The target is an M23 family metallopeptidase from Bacteria, and the binder is a nanobody, with each chain numbered sequentially as shown.

Target sequence: MQGKVVTAFRAPDNGKPNDGIDIEVPAGTSVKAAEGGTVIYAGGGLAEFGNTVLIRHDNGLVTVYGHADALKVERNQRVNKGDVIATAGKSGKTSTPKVHFEVRKNSVPVDPSKYLQ

Starting nanobody, the first parent sequence: QVQLQESGGGLVAAGGSLRLSCAASGNTFGIDVMGWYRQAPGKERELVASITRSGRTNYADSVKGRFTISRDNAKNTVYLAMASLKPEDTAVYYCAAVDDTGGEFDDYRFVPFRYWGQGTQVTVSS

Predicted starting complex, target first:
């Protein structure tokens, strides 16, 4: 995913630690799955993150992709690494186009740097 | 905006009991799932227990039978009753919550908790 990390893992973000990283990208930029898995959530009900995709992977890992403009996948859809799952936007609580990216192990946020190439 | 504030932590002897509370304030109407996490020194934060708006609970194996999660929806408050405490329960305990997911979330092990408290220290002396 091309873009500048503007908020690092555990950095202060609106007075609380960032559970992931925020990557500034132009609106409409394709958001791609970091690894293959199954979509377990694709919706806009998470107020802070806006339009969000969650993908379950092996070993209790979940990736989270927030602030999307459009979602390109549905719950229960299988995806491969690199598949387009959303377009970047400003949904939820952000003033600039970006992707909020999290990795969670058994629902606990962990440092995404171990899972990015 | 949702703020979570934990209370009830402290120092307790092994075999003792504590009751943690976490009050949610701000725009709390849509909160669906609340829970407790803990982080011991040098370890990763781990889920302890969670509870849905309807009262369905989930517990880590390490605390089953000793800890009880409950919530008061009218007060937007979640509680953790901890009994038979052991030194390995020593940790900072964090309250967590997430907004209504639109009813699409089948497996609460993967709940994307979005609101976190600052934590309350629990220390169990041997």
């Amino acid at each position: 995913m091309q873009g500048k990390v503007v908020t690092a893992f555990r950095a202060p973000d609106n007075g609380k630690p960032n559970d992931g990283i925020d990557i500034e990208v132009p609106a409409g930029t394709s958001v791609k799955a970091a690894e293959g898995g199954t979509v377990i959530y694709a919706g806009g009900g998470l107020a802070e993150f806006g339009n969000t995709v969650l993908i379950r992977h092996d070993n209790g890992l979940v990736t989270v992709y927030g602030h999307a403009d459009a979602l390109k996948v549905e719950r229960n859809q299988r995806v491969n690494k690199g598949d387009v799952i959303a377009t970047a936007g400003k949904s939820g609580k952000t003033s600039t186009p970006k992707v909020h990216f999290e990795v969670r192990k058994n629902s606990v946020p962990v440092d995404p740097s171990k899972y990015l190439q | 905006q949702v703020q979570l504030q934990e209370s009830g932590g402290g120092l307790v002897a092994a075999g003792g009991s504590l009751r943690l509370s976490c009050a949610a304030s701000g725009n709390t109407f849509g909160i669906d799932v609340m829970g407790w996490y803990r982080q011991a020194p040098g370890k990763e934060r781990e889920l302890v227990a969670s509870i849905t708006r309807s009262g369905r609970t989930n517990y880590a194996d390490s605390v089953k039978g000793r800890f009880t999660i409950s919530r008061d929806n009218a007060k937007n408050t979640v509680y953790l009753a901890m009994a038979s405490l052991k030194p390995e329960d020593t940790a900072v305990y964090y309250c967590a919550a997430v907004d209504d997911t639109g009813g699409e979330f089948d497996d609460y092990r993967f709940v994307p908790f979005r609101y976190w408290g600052q934590g309350t220290q629990v220390t169990v002396s041997s």

Whether each change strengthens, weakens or preserves binding is a computational judgement, and the structures are computed too; none of this is measured.

Our first variant is Phe105Lys, in the long CDR3 loop. Introducing Phe105Lys is predicted to lower binding to the target. In the parent sequence, Phe105 lays its ring against the target's Tyr41 and Leu54. The lysine variant has no reliable modelled pose, so we can't say where the new side chain goes. A likely reason is that a charged, flexible chain is a poor substitute for an aromatic ring on a greasy patch. The parent sequence stays as it is.

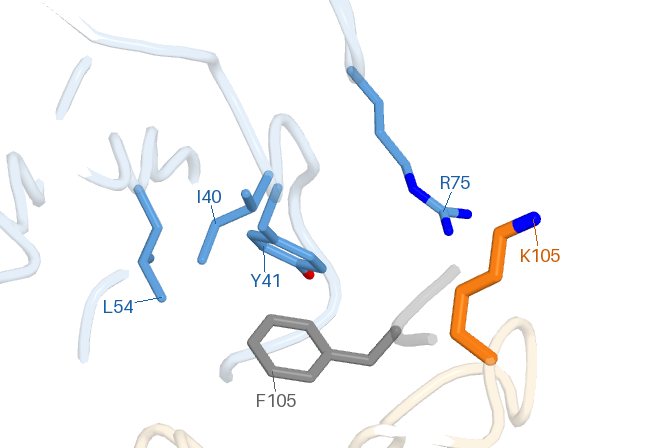
Close-up of Phe105Lys laid onto the earlier design's pose, with the old side chain in gray, the new one in orange and the target's Ile40, Tyr41, Leu54 and Arg75 in blue. Throughout, dashed lines are the polar contacts of just the one model drawn; the discussion ignores those that don't recur across predictions.

The next variant stays at the same position, with Phe105Ile. Set against the parent sequence, it is predicted to be equivalent. Isoleucine still packs on the target's Tyr41 but no longer reaches Leu54. Elsewhere, the binder's Glu104 now packs on the target's Arg75, and the backbone of Tyr108 hydrogen-bonds to the target's Ser107. Perhaps a greasy side chain is enough here, even without the ring. A tie doesn't replace the parent sequence, so Phe105 stays.

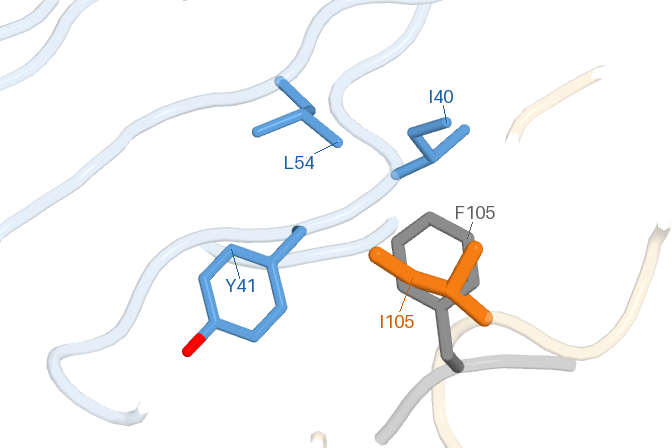
Close-up of Phe105Ile, with the target's Ile40, Tyr41 and Leu54.

Now we move towards the far end of CDR3, with Phe113Tyr. This change is a predicted gain for binding. In the parent sequence, residue 113 holds the target's Arg104 through a backbone hydrogen bond. Tyrosine keeps that bond and also packs on the target's Ser107. The two rings differ only by a hydroxyl, so its added polarity may suit this more polar spot. Tyr113 goes into the parent sequence.

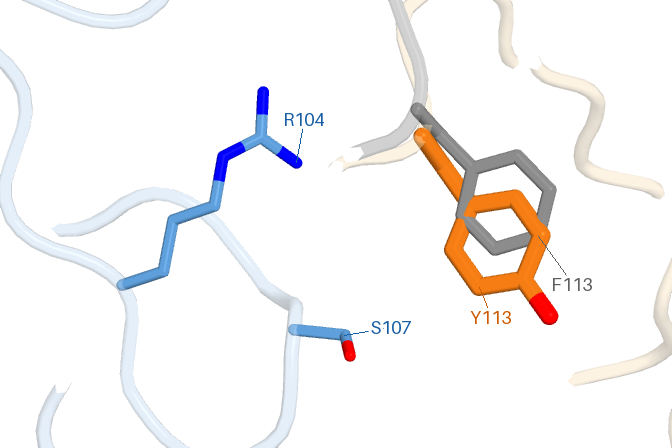
Close-up of Phe113Tyr, with the target's Arg104 and Ser107.

At the start of CDR3 we have Val98Tyr. The interaction made by the Val98Tyr variant is predicted to lose strength against the parent sequence. Valine has only a marginal contact with the target's Leu46, whereas tyrosine packs on it properly. The binder's Glu44 also gains a hydrogen bond to the target's Asn106, and its Arg114 packs on Lys16 and moves away from Arg104, a residue of like charge. Against that, Tyr113 loses its packing on Ser107. On balance the contacts don't explain the drop, though the extra bulk may disturb the loop. Val98 stays.

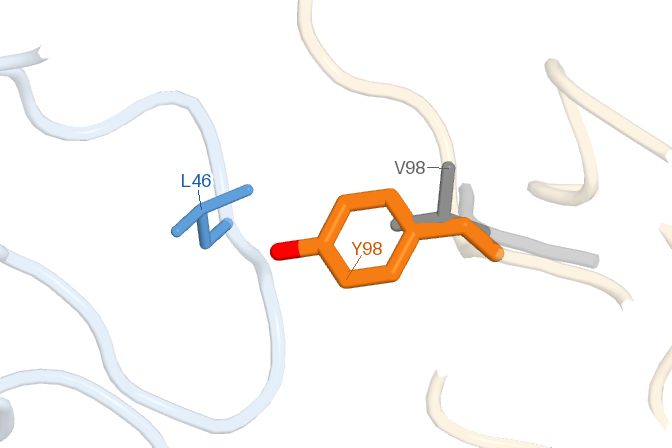
Close-up of Val98Tyr, with the target's Leu46.

The next variant makes two changes side by side in CDR3, Asp100Ala and Thr101Ile. Introducing them together is predicted to raise binding to the target. Asp100 and Thr101 both sit at the margin of the interface, by the target's Gly45 and, for Asp100, Leu46. Ala100 stays marginal, but Ile101 packs on the target's Tyr41 and Leu46, and Phe105 picks up Ile40. The new greasy contact is a plausible reason, but the pair was tried together, so neither change can claim the credit. Both enter the parent sequence.

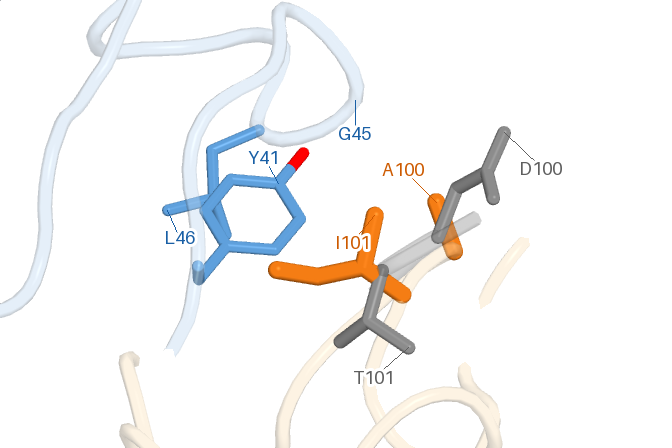
Close-up of Thr101Ile and Asp100Ala, with the target's Tyr41, Gly45 and Leu46.

Next comes Tyr108Pro, in the middle of the loop. Compared with the parent sequence, the prediction is equivalent. Tyr108 makes only slight contact with the target's Ser107, while Pro108 hydrogen-bonds to it through its backbone. The backbone of Ile101 also gains a hydrogen bond to the target's Tyr41, and Arg109 packs on Asn106. In exchange, Glu44 lets go of the target's Lys105 and Phe105 lets go of Ile40. Gains and losses seem to cancel, and Tyr108 is kept.

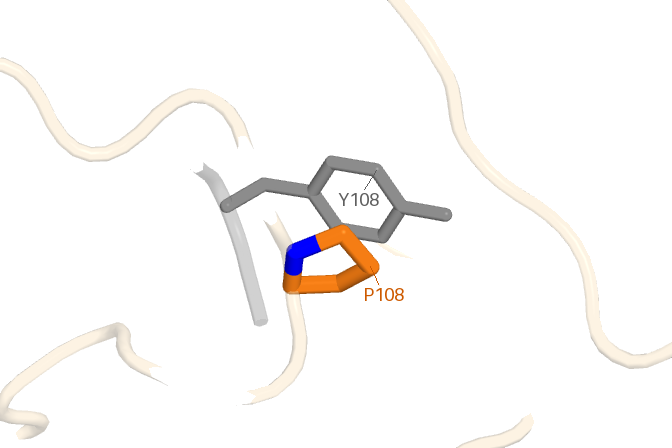
Close-up of Tyr108Pro, where no target residue is close enough to be drawn.

Another double change follows, Phe110Arg with Arg114Gln. The pair is predicted to be a large loss for binding. Phe110 is buried against the target's Ile40, Arg56, Gly60 and Val62. Arg114 has a mixed environment: salt bridges to the target's Asp19, Glu48 and Glu102, but also Lys16 and Arg104 close by, both of like charge. The variant has no reliable pose. A positive charge in Phe110's largely greasy site, near the target's own Arg56, would be expected to hurt, but this variant alone can't divide the blame. Neither change is kept.

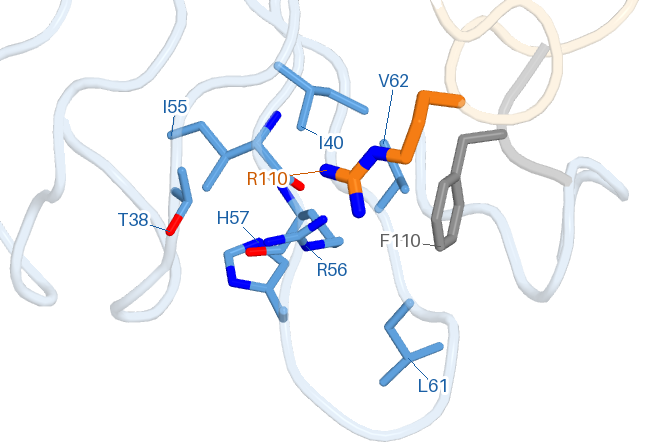
Close-up of Phe110Arg laid onto the earlier design's pose, with the target's Thr38, Ile40, Ile55, Arg56, His57, Leu61 and Val62.

So here is Arg114Gln on its own. The interaction made by this variant is predicted to gain a great deal of strength over the parent sequence. The salt bridges go, and so does the crowding by Lys16 and Arg104. Gln114 packs on the target's Leu46, Glu48 and Phe49, and its side chain hydrogen-bonds to the backbone of Glu48. Asp99 and Ile101 also pair backbone to backbone with the target's Ala47 and Gly45, although Phe105 gives up Ile40 and Leu54. Relief from like charge is a reasonable inference. The result also points to Phe110Arg as the harmful half of the previous pair. Gln114 joins the parent sequence.

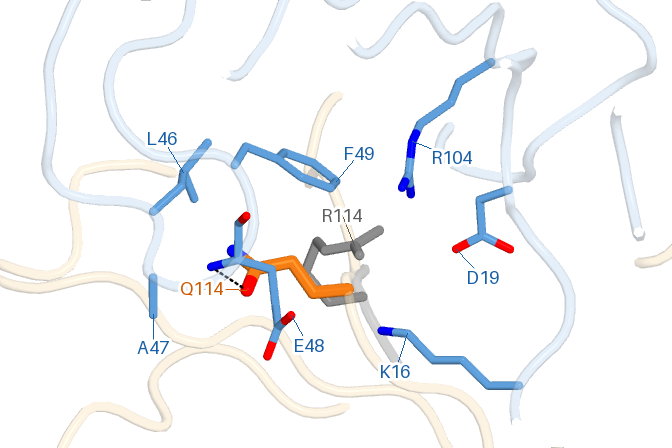
Close-up of Arg114Gln, with the target's Lys16, Asp19, Leu46, Ala47, Glu48, Phe49 and Arg104.

Back in mid-loop we try Arg109Trp. Introducing it is predicted to lower binding to the target severely. The modelled contacts of Arg109 are all backbone hydrogen bonds with the target's Ser107. Trp109 loses them and packs on Ile40 and Arg56 instead. That is Phe110's territory, and Phe110 in turn loses Arg56 and its own backbone bond to Ser107. The bulky ring probably displaces its neighbour. Arg109 stays.

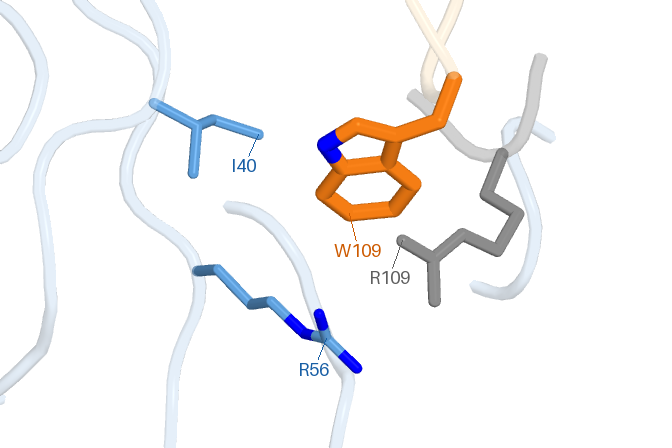
Close-up of Arg109Trp, with the old binder laid onto the new pose and the target's Ile40 and Arg56.

Tyr108Pro now returns, this time on the improved parent sequence. Against that parent, it is predicted to be worse. The backbone bond from residue 108 to the target's Ser107 survives. What disappears is the backbone pairing of Asp99 with Ala47 and of Ile101 with Gly45, while Ile101 goes back to packing on Tyr41, Gly45 and Leu46. Proline is stiff, and may not suit the loop shape that came with Gln114. Tyr108 stays.

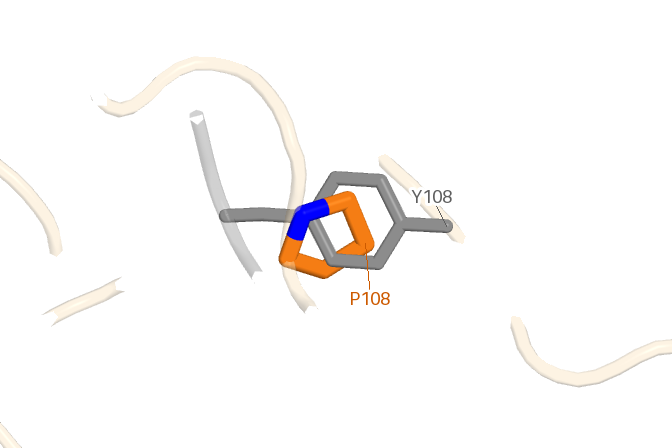
Close-up of Tyr108Pro in the later parent sequence, where no target residue is close enough to be drawn.

Now two changes near the end of CDR3, Pro112Thr and Gln114Trp. Together they are a predicted loss for binding. Pro112 packs on the target's Leu46 and Leu54; Thr112 keeps Leu54 and adds Arg104. Trp114 packs on Leu46, Phe49, Leu54 and Val64, but Gln114's hydrogen bond to the backbone of Glu48 is gone. The whole pose shifts, and the pairing by Asp99 and Ile101 is lost again. Tryptophan's size may force that shift, but the two effects can't be separated. The parent sequence is unchanged.

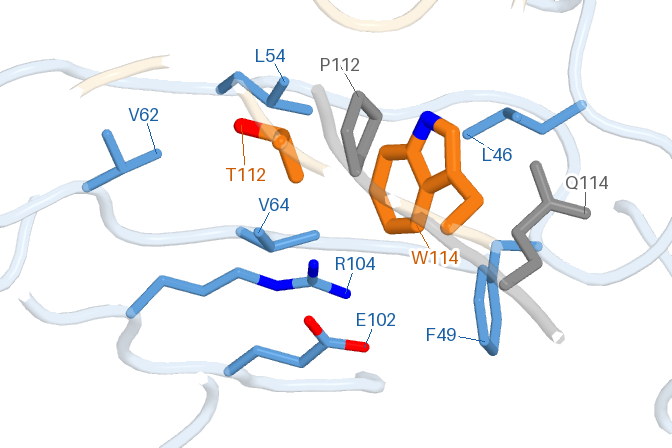
Close-up of Gln114Trp and Pro112Thr, with the target's Leu46, Phe49, Leu54, Val62, Val64, Glu102 and Arg104.

We return to position 109 with Arg109Gly. The interaction made by this variant is predicted to be far weaker than that of the parent sequence. Gly109 has no lasting contact with the target, so the backbone bonds to Ser107 vanish, as they did with tryptophan. The framework's Tyr37 turns from Val108 to Ser107, Glu44 gains a bond to Asn106, and Asp99 loses Ala47. Glycine's flexibility may loosen the loop. Arg109 remains.

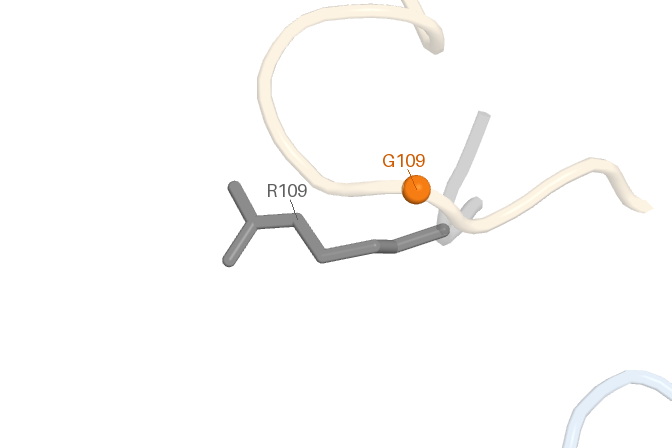
Close-up of Arg109Gly, with the old binder laid onto the new pose and no target residue close enough to be drawn.

The next pair is Arg56Ser, in the binder's CDR2, with Phe105Trp in CDR3. Introducing both is predicted to lower binding to the target. Neither Arg56 nor Ser56 of the binder holds a steady contact. Phe105 now packs on the target's Tyr41 and Leu46, while Trp105 packs on Tyr41 and Leu54. Those contacts look like a fair exchange, so they don't explain the loss. Both changes are dropped.

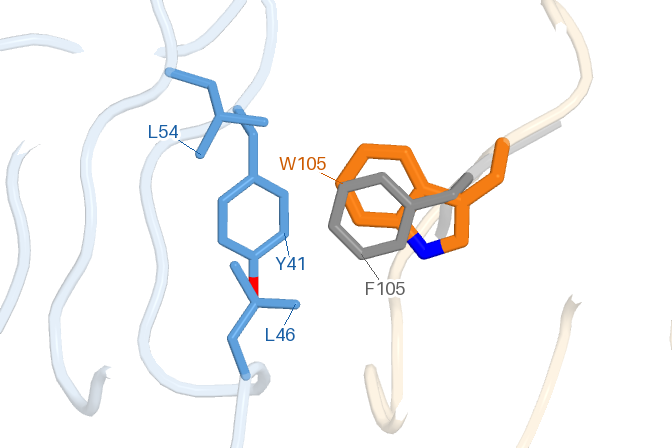
Close-up of Phe105Trp, with the target's Tyr41, Leu46 and Leu54.

Then come Phe110Ile and Tyr113Arg. Against the parent sequence, the pair is predicted to be far worse. Phe110 fills the site formed by Ile40, Arg56, Gly60 and Val62, and Tyr113 sits by Arg104 and Ser107. No reliable pose comes back for the variant. An arginine beside the target's Arg104 invites repulsion, though the smaller Ile110 may contribute too. Neither is carried forward.

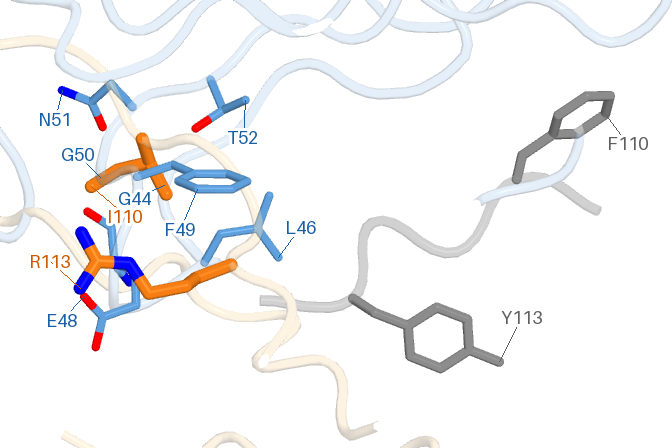
Close-up of Phe110Ile and Tyr113Arg laid onto the earlier design's pose, with the target's Gly44, Leu46, Glu48, Phe49, Gly50, Asn51 and Thr52.

The next variant puts two earlier residues back, with Tyr113Phe and Gln114Arg. It is predicted to be a large loss for binding. Phe113 keeps the backbone bond to Arg104 but loses Ser107. Arg114 regains its salt bridges with Asp19, Glu48 and Glu102, and with them the like charges of Lys16 and Arg104. This agrees with what each position showed when changed alone. Tyr113 and Gln114 stay.

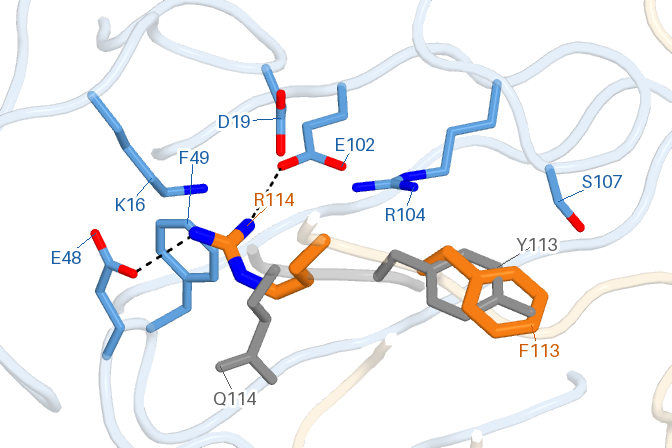
Close-up of Gln114Arg and Tyr113Phe, with the target's Lys16, Asp19, Glu48, Phe49, Glu102, Arg104 and Ser107.

Phe105Asp and Tyr108Arg come together. The interaction made by this variant is predicted to lose much of its strength against the parent sequence. Again there is no reliable pose. A negative charge is a poor match for the greasy surface under Phe105, but the share due to Arg108 is unknown. The parent sequence stands.

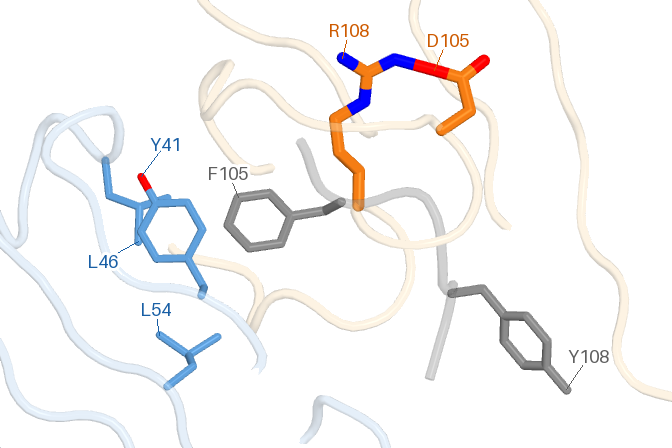
Close-up of Phe105Asp and Tyr108Arg laid onto the earlier design's pose, with the target's Tyr41, Leu46 and Leu54.

That was the last variant, and the overall best is the parent sequence that came out of Arg114Gln. It carries Asp100Ala, Thr101Ile, Phe113Tyr and Arg114Gln, and is predicted to bind far better than the start, with moderate confidence in its modelled interface.

Final sequence: QVQLQESGGGLVAAGGSLRLSCAASGNTFGIDVMGWYRQAPGKERELVASITRSGRTNYADSVKGRFTISRDNAKNTVYLAMASLKPEDTAVYYCAAVDAIGGEFDDYRFVPYQYWGQGTQVTVSS

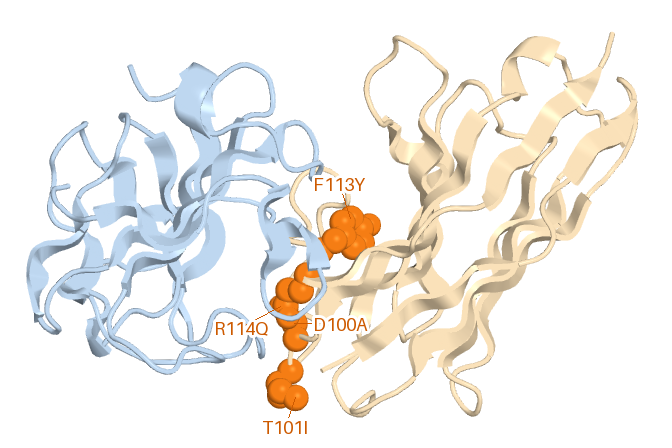
The whole final complex, with the target in pale blue, the binder in pale orange and the side chains that differ from the start as orange spheres.

So what does this target want from a binder? The predictions favor a CDR3 that is greasy at its center and polar but uncharged towards its end. At 110, keep phenylalanine against Ile40, Arg56, Gly60 and Val62; arginine looks harmful there, and isoleucine is doubtful, having been tried only in a pair. At 105, a greasy side chain suits Tyr41 and its neighbours: phenylalanine and isoleucine came out level in the starting sequence, lysine was worse, and aspartate and tryptophan failed only in company. At 113, tyrosine is favored over phenylalanine beside Ser107 and Arg104. At 114, glutamine is strongly favored over arginine, whose salt bridges don't make up for its closeness to Lys16 and Arg104.

Isoleucine at 101 is favored along with alanine at 100, their shares unresolved. Keep Arg109, since both replacements cost the backbone bonds to Ser107, and keep Val98 rather than tyrosine. Tyr108 is the safer choice, because proline was tolerated in one parent sequence and not in the next. Above all, avoid adding positive charge near Arg56 and Arg104, and be wary of bulk that pushes the loop out of place.